Mutational analysis of a minibinder against a plant cyclin domain

A lysine on one of the target's helices was the most distinctive residue of the site, lying against both greasy and acidic side chains of the starting binder. The target was a cyclin C-terminal domain-containing protein from flowering plants (Mesangiospermae), and the binder was a three-helix miniprotein of 94 residues. All structures and binding effects described here were computed rather than measured, and may be mistaken.

Target sequence: MESRVLNFLGFHLSVPTEISPIKAANVSTPKAPVLELKFLACYLAELTLLDYGFLRFLPSLIAASAVFLATWTLDQSGHPWNPTLEYYTSYKASDLKAGVFALHDLQMNTNGCVLNAVRDKYRQDKFKSVADLSSPKPVETLF

Starting binder sequence: SLLFLRRILMIMQIIVIIIEAYDDDGDREDVKDLLEVVKEDFKELEKDEDDDGDDEDEEEKKIRKKIKKEMKKLIKRLKKLIEKLDKKEAKKNS

A model of the two together, with the target as the first chain:
């Protein structure tokens, strides 16, 4: 059986039922509000749906890269990726570099482009106006 | 539509990643708000299924069914996290 649909969707969807065994390790979790983080990461991911260049990335890689960049945007005092996230996603920070920089470029180019509808949605108060946030460029040492 | 399903998959992965990153120390009210947002995402998925009607092929229907199942598990996981945070708050107040 050949399924181009499963490849397009990145068929690796499984919600864990138990806490990650690596979480007991030396992990410092940023204190960014969970809902603001969710909205910002989702905003970044939704921007990619209008850009054919992102079809080269699996949805799981885009999701991980979006969380990485959103965490970085909300708190530059720590590293946005940790061993728990590496265990769950199977992505090292180095695996996400191309996706994170592509997302950052996309975010910086939303002004005056066809992506205005997604930006207008996430500028609303109900989404914590996360489209108004500006992401500092991630530093190379994060990868 | 495949683009809609791709959007939902990314949103679900983002939520799961965030939950795994933010342990038992999360703000209970933030997690409750997140649960309500996830419930709205689920309703959106169900509404899209009704609008597509008979135009979906069998493979797309299977994928949509799996997405619904995994989203229900995510809702359960968030409810359990809220319950854990409720117990922590009750201990602080006793």
């Amino acid at each position: 059986m050949e399924s181009r649909v499963l490849n397009f969707l990145g068929f690796h969807l499984s919600v864990p039922t138990e806490i990650s065994p690596i979480k007991a390790a030396n992990v410092s979790t940023p204190k960014a509000p969970v809902l603001e983080l969710k909205f910002l990461a989702c905003y970044l991911a939704e921007l990619t749906l209008l850009d054919y260049g992102f079809l080269r990335f699996l949805p799981s890689l885009i999701a991980a890269s979006a969380v990485f960049l959103a965490t970085w945007t909300l708190d530059q005092s720590g590293h946005p990726w940790n061993p728990t996230l590496e265990y769950y996603t199977s992505y090292k920070a180095s695996d996400l570099k191309a996706g994170v920089f592509a997302l950052h470029d996309l975010q910086m180019n939303t002004n005056g482009c066809v992506l205005n509808a997604v930006r207008d949605k996430y500028r609303q108060d109900k989404f914590k106006s996360v489209a108004d946030l500006s992401s500092p460029k991630p530093v190379e040492t994060l990868f | 539509s495949l683009l809609f399903l791709r959007r939902i998959l990314m949103i679900m992965q983002i939520i799961v990643i965030i939950i795994e990153a933010y342990d038992d120390d999360g703000d209970r009210e933030d997690v409750k708000d997140l649960l309500e947002v996830v419930k709205e995402d689920f309703k959106e998925l169900e509404k899209d299924e009704d609008d597509d009607g008979d135009d979906e092929d069998e493979e797309e229907k299977k994928i949509r069914k799996k997405i619904k199942k995994e989203m229900k598990k995510l809702i359960k996981r968030l409810k359990k996290l809220i319950e854990k945070l409720d117990k922590k708050e009750a201990k602080k107040n006793s």

The first variant carried D33->T in the binder's second helix, where the aspartate had only grazed target L35. It was predicted to be about as good a binder as the starting design. The threonine rested against L35, but binder I17 and Y22 lost some packing, which may have offset the gain. The mutation was not kept.

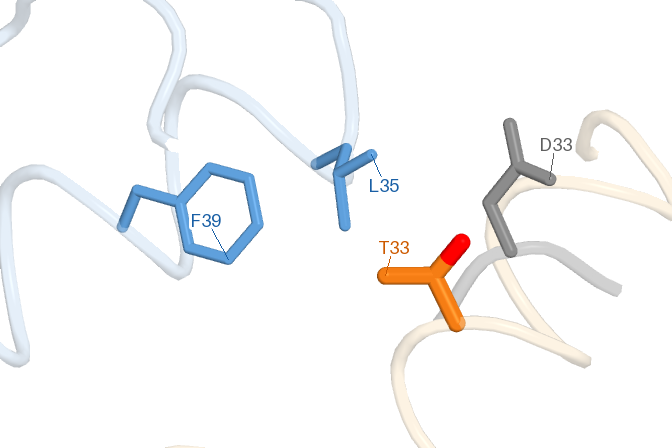
D33->T beside target L35 and F39, with the old side chain in gray, the new one in orange and target residues in blue. In every panel, a dashed line is a polar contact in that particular model; the text counts only contacts that most of the models share.

I67->W replaced a third-helix isoleucine that had no lasting contact with the target. Its computed effect on binding was strongly unfavorable, and it was discarded. The tryptophan reached target P59, but with the binder in a different pose, suggesting that the original arrangement could not accommodate so large a ring.

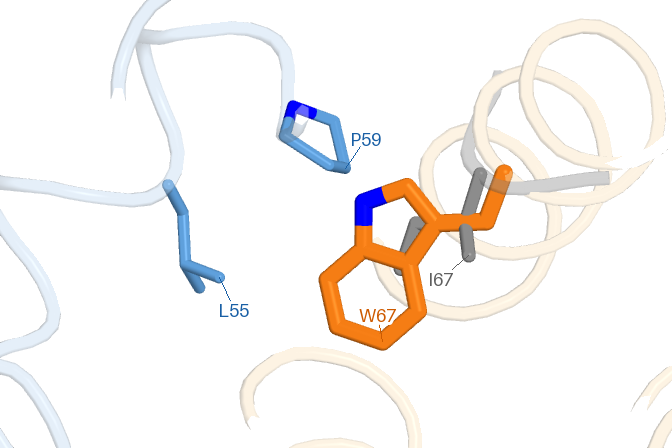
I67->W near target L55 and P59, with the old binder laid onto the new pose.

D30->E lengthened a second-helix acid that had brushed target P33 and V34. The result was predicted to be a better binder and became the best design so far. The glutamate had no stable partner in this model. Binder Q13 gained packing against target S60, while binder L2 and R6 let go of target F8. These contacts did not explain the improvement.

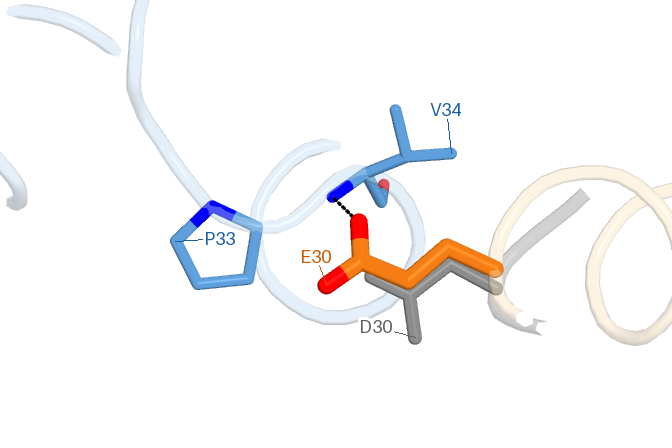
D30->E beside target P33 and V34.

V16->A + D25->E altered a first-helix valine and an aspartate in the following loop, neither of which was then holding the target. Relative to the best design so far, the pair made a better binder in the prediction, and both were carried forward. A16 settled against target Y88 while E25 stayed free, and binder E30 and V37 picked up target V34 and L35, respectively. The small methyl group may have let the helix approach the tyrosine, although neither mutation was tested alone.

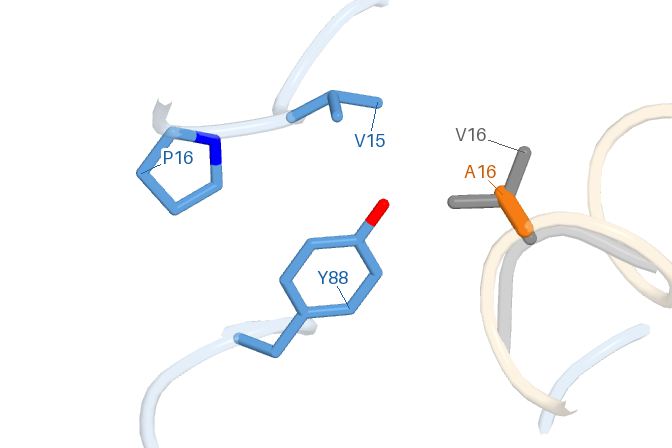
V16->A with target V15, P16 and Y88.

L5->Y + E20->R + I63->L changed the first and third helices. Binder L5 had skimmed target L9, E20 had lain against target T84, L85 and Y88, and I63 against target V5 and L9. When these mutations were introduced, predicted binding held roughly steady, and they were set aside. R20 kept the glutamate's partners and added target I19, Y5 found none, and L63 made only glancing contact. Packing at position 20 seemed possible with either charge, though gains and losses may have cancelled.

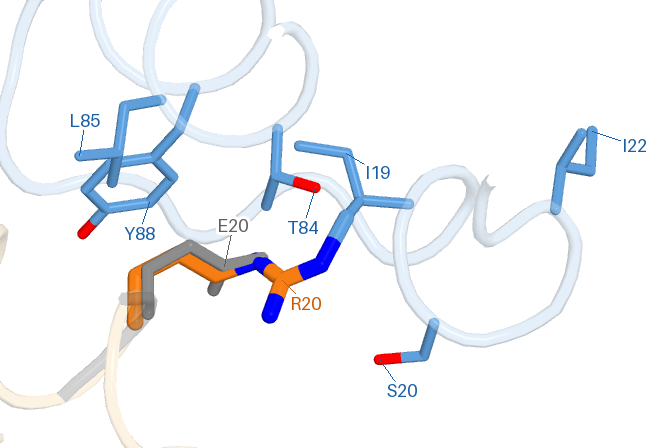
E20->R among target I19, T84, L85 and Y88.

Q13->M + I15->N + A21->N lay entirely in the first helix. Q13 had hydrogen-bonded to the backbone of target S60, I15 had leaned on target K38, the distinctive lysine, and A21 had touched target P30 and L85. The expectation from the model was that binding would improve, and this variant became the best design so far. M13 spread across target F11, L13, P59, S60 and A63, a largely nonpolar patch suited to a flexible, greasy side chain. N15 hydrogen-bonded to target K38 and N21 to target N82, while binder L74 and R77 regained their hold on target V15 and P16. Both burial and hydrogen bonding plausibly helped, but their shares could not be separated.

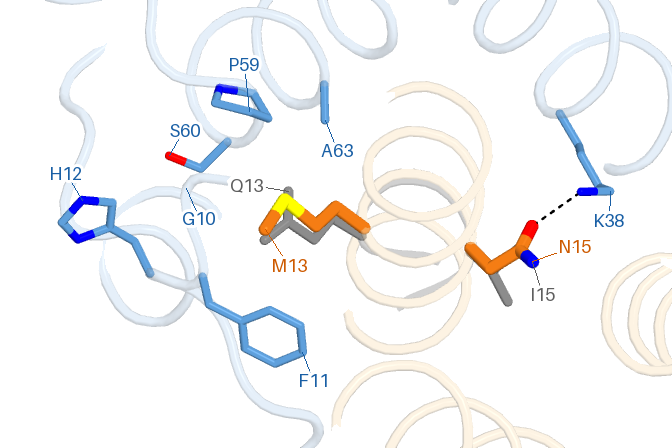
Q13->M and I15->N with target F11, K38, P59, S60 and A63.

In I11->R + E70->R + K92->A, first-helix I11 had contacted target C42, third-helix E70 had hydrogen-bonded to the backbone of target V15, and K92, near the binder's end, had no partner. The variant was modelled as about as good a binder as the best design so far and was not adopted. R11 kept C42 and formed a salt bridge with target E46, but binder R7 lost its own bridge to that acid, and R11 lay near the positive charge of target K121. One ion pair had apparently been traded for another. R70 only brushed the target, and A92 stayed free.

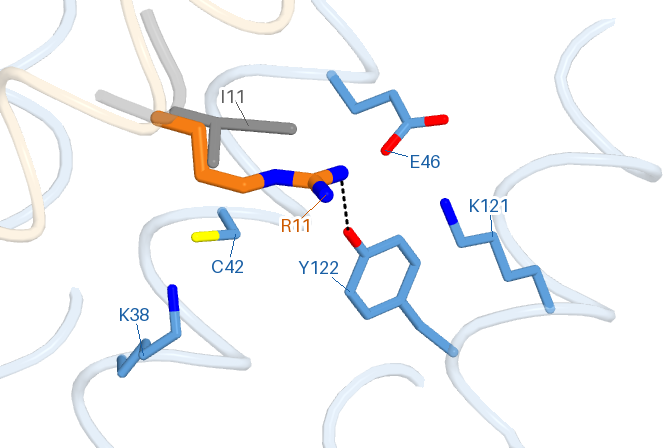
I11->R with target K38, C42, E46 and K121.

G26->L put a side chain on a glycine in the loop between the first two helices, which had not engaged the target. It made the design a poorer predicted binder and was dropped. The leucine reached target V34, but among other shifts binder R7 lost its bridge to target E46 and N21 its hydrogen bond to target N82. Glycine permits backbone shapes that leucine disfavors, so the loop may have been strained.

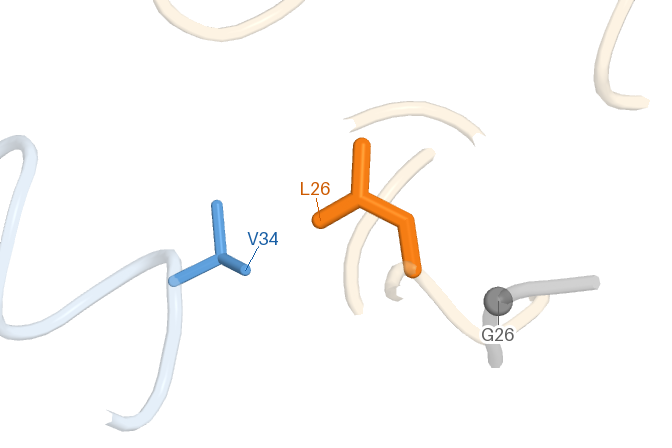
G26->L beside target V34, with the old binder laid onto the new pose.

I11->R + G26->L replaced both the isoleucine on target C42 and the same free loop glycine. With the pair introduced, computed binding declined, and neither was kept. L26 again met target V34, while R11 touched C42 and lay near target K121 without bridging to E46. Binder R7 lost its salt bridge and N15 its hydrogen bond. Since G26->L had been unfavorable alone, it was the likelier cause.

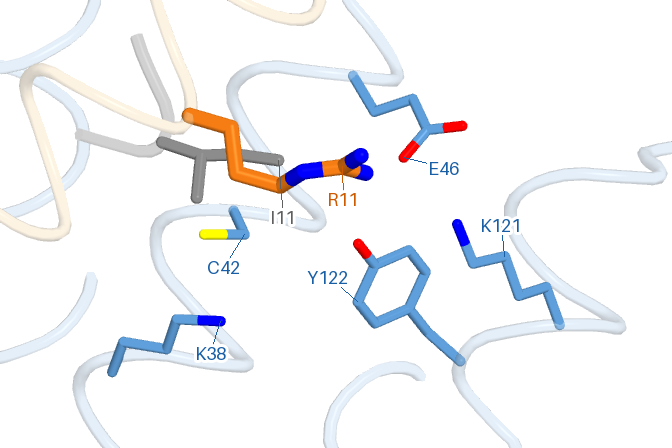
I11->R among target C42, E46, K121 and Y122.

V31->A + D33->E + L34->F changed the second helix, where V31 had no firm target contact, D33 touched target L35, and L34 touched target V34 and L35. Binding was predicted to stay about the same, and the design was left unchanged. A31 remained free, E33 and F34 kept the old partners, and the phenyl ring also reached target K38. This part of the interface appeared to accept extra bulk without rewarding it.

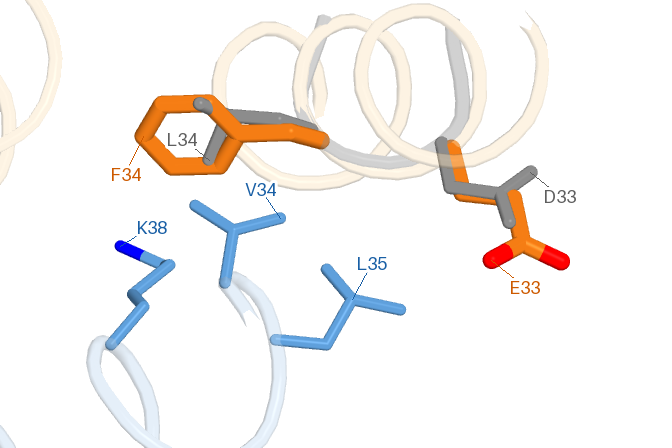
L34->F and D33->E against target V34, L35 and K38.

R6->Y + I11->M returned to the first helix. R6 had lain on target L49 and hydrogen-bonded to the backbone of target F57, and I11 had sat on target C42. The variant was a worse predicted binder than the best design so far and was rejected. Y6 packed against target L9, L49 and P59 without that hydrogen bond, and binder L9 and M10 both lost P59, whereas M11 preserved the C42 contact. The ring may have displaced its neighbors while removing a polar anchor, but a cost from the methionine could not be excluded.

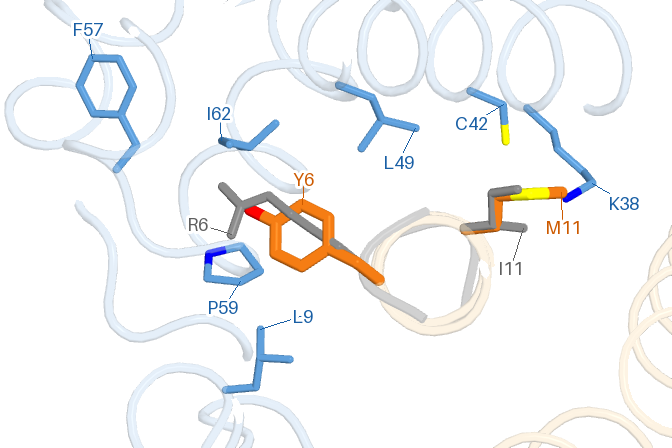
R6->Y and I11->M with target L9, C42, L49, F57 and P59.

I11->R + E70->R replaced the residues touching target C42 and the target V15 backbone, this time with binder K92 intact. The computed effect on binding was essentially null, and the pair was not retained. R11 again took target E46 from binder R7. R70 kept the backbone bond and reached target T17, but binder K73 and L74 left V15, so both sites seemed to exchange contacts for little net gain.

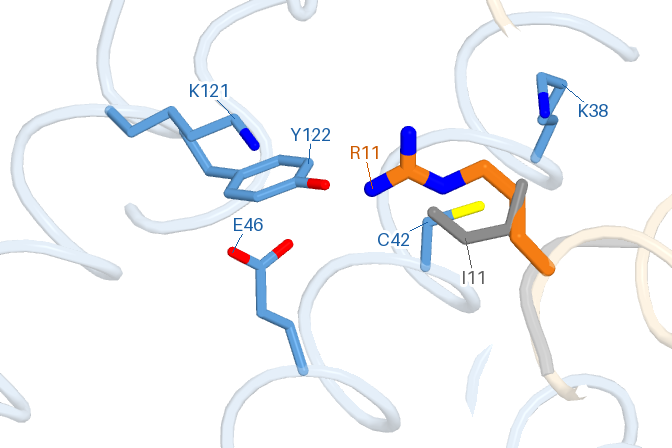
I11->R near target K38, C42, E46 and K121.

In N15->E + E40->H + E70->Q, N15 had hydrogen-bonded to target K38, second-helix E40 had no target partner, and E70 had bonded to the target V15 backbone. The variant was predicted to be on par with the best design so far and was set aside. E15 formed a salt bridge with K38, H40 stayed free, and Q70 merely grazed target P16 as binder K73 and L74 lost V15. The ion pair may have been worth no more than the hydrogen bond, or its benefit may have been masked.

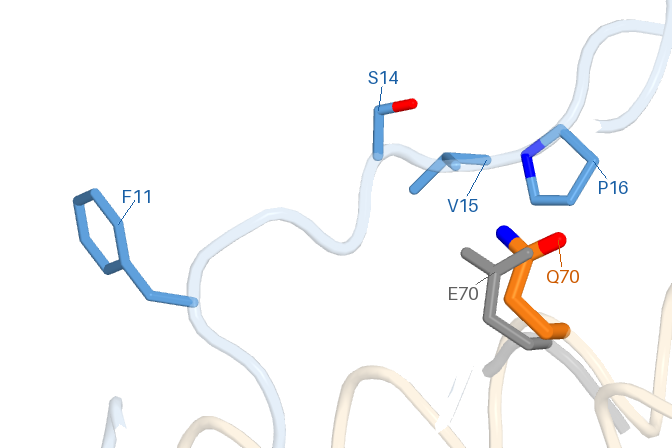
E70->Q beside target S14, V15 and P16.

L9->E + E70->R changed a first-helix leucine resting on target L9 and P59, together with the glutamate bonded to target V15. Relative to the best design so far, it gave a roughly equivalent binder in the model and was not kept. E9 scarcely reached P59, and R70 hydrogen-bonded to target Y88. Placing a charge beside that nonpolar patch cost surprisingly little, suggesting that the leucine's packing was not essential.

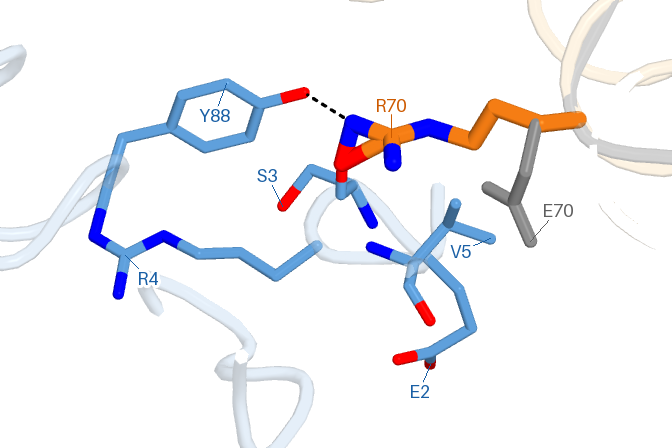
E70->R with target E2, R4, V5 and Y88, with the old binder laid onto the new pose.

E70->R was also made alone, replacing the partner of the target V15 backbone. When it was introduced, predicted binding held about steady, and the glutamate was retained. R70 bonded to target Y88, while binder K73 and L74 lost V15 and M13 lost target L13. Its neutrality implied that I11->R and L9->E had also been close to neutral when paired with it.

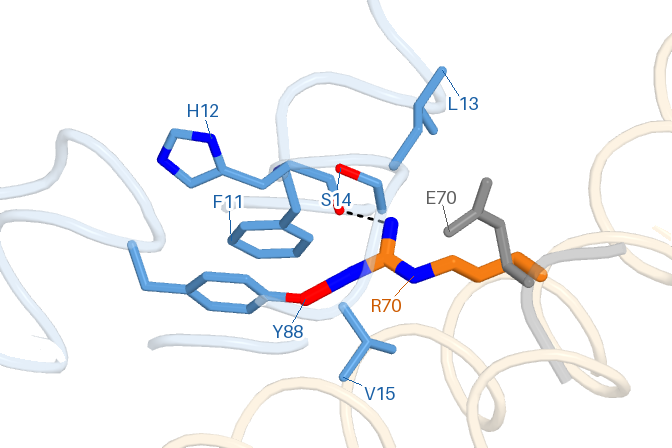
E70->R with target L13, V15 and Y88.

A16->R + E20->R replaced first-helix residues that both lay against target Y88, with E20 also making a backbone hydrogen bond to target K23. Binding was expected to stay about the same, and the pair was not adopted. R16 only skimmed target V15, and R20 kept Y88 but not the bond to K23. Flexible arginines may have turned toward solvent, and their tolerance argued against a strict need for a small residue at position 16.

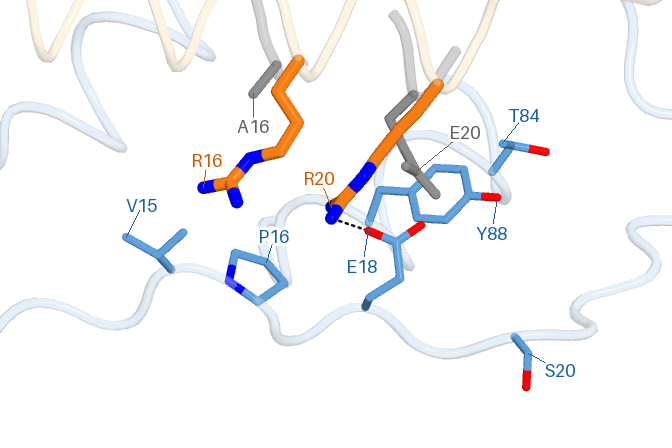
E20->R and A16->R with target V15, P16, T84 and Y88.

K62->W replaced a third-helix lysine that formed a salt bridge with target E2. The variant was computed to be about as good a binder as the best design so far and was not kept. The tryptophan made no persistent contact, suggesting that the lost ion pair, close to the end of the target chain, had contributed little.

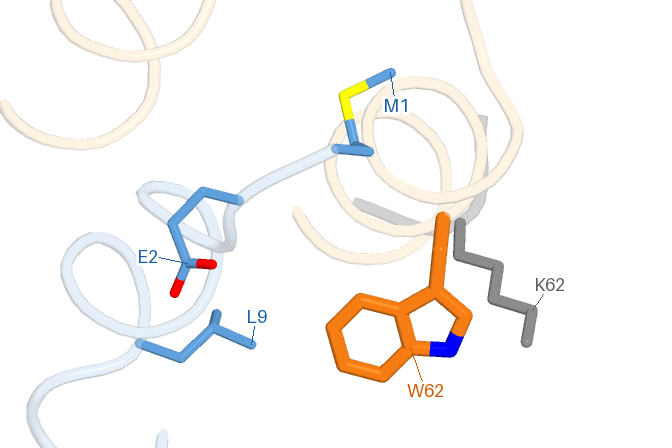
K62->W near target M1, E2 and L9.

The best design overall carried Q13->M + I15->N + V16->A + A21->N + D25->E + D30->E. It was predicted to bind far better than the starting design, and its interface was modelled with confidence.

Final binder sequence: SLLFLRRILMIMMINAIIIENYDDEGDREEVKDLLEVVKEDFKELEKDEDDDGDDEDEEEKKIRKKIKKEMKKLIKRLKKLIEKLDKKEAKKNS

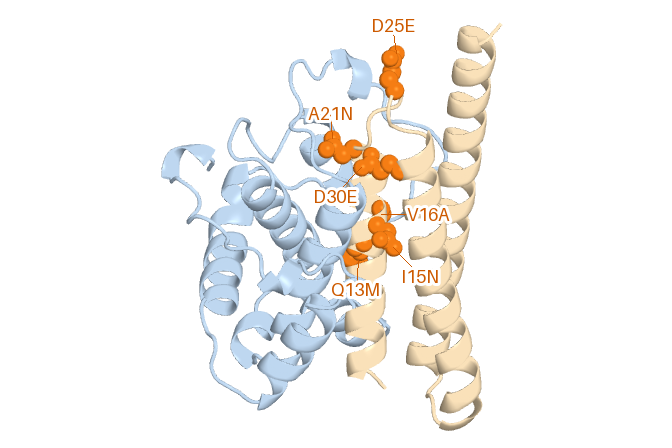
The final complex, with the target in pale blue, the binder in pale orange and side chains that differ from the start as orange spheres.

The predictions favored a binder whose first helix laid a nonpolar face along the target. Binder M10, I14, I17 and I18 covered a surface including target L37, A41, A45, L49, A63 and V67, although these positions were never varied. The favored combination added methionine at 13 for the patch around target F11 and P59, with hydrogen-bonding side chains at 15 and 21 for target K38 and N82. Arginines at 6 and 7 met the target F57 backbone and E46, and alanine at 16 lay against target Y88. On the second helix, glutamate was preferred to aspartate at 30, nonpolar residues at 34 and 37 covered target L35, and D41 paired with target K38.

The predictions gave no reward for the new charges tried at binder positions 9, 11, 15, 16, 20 and 70, and did not require the salt bridge at 62. They argued against replacing R6 and I11 together with tyrosine and methionine, against leucine in place of the loop glycine at 26, and most strongly against tryptophan at 67, even though each of those variants made new contact with the target.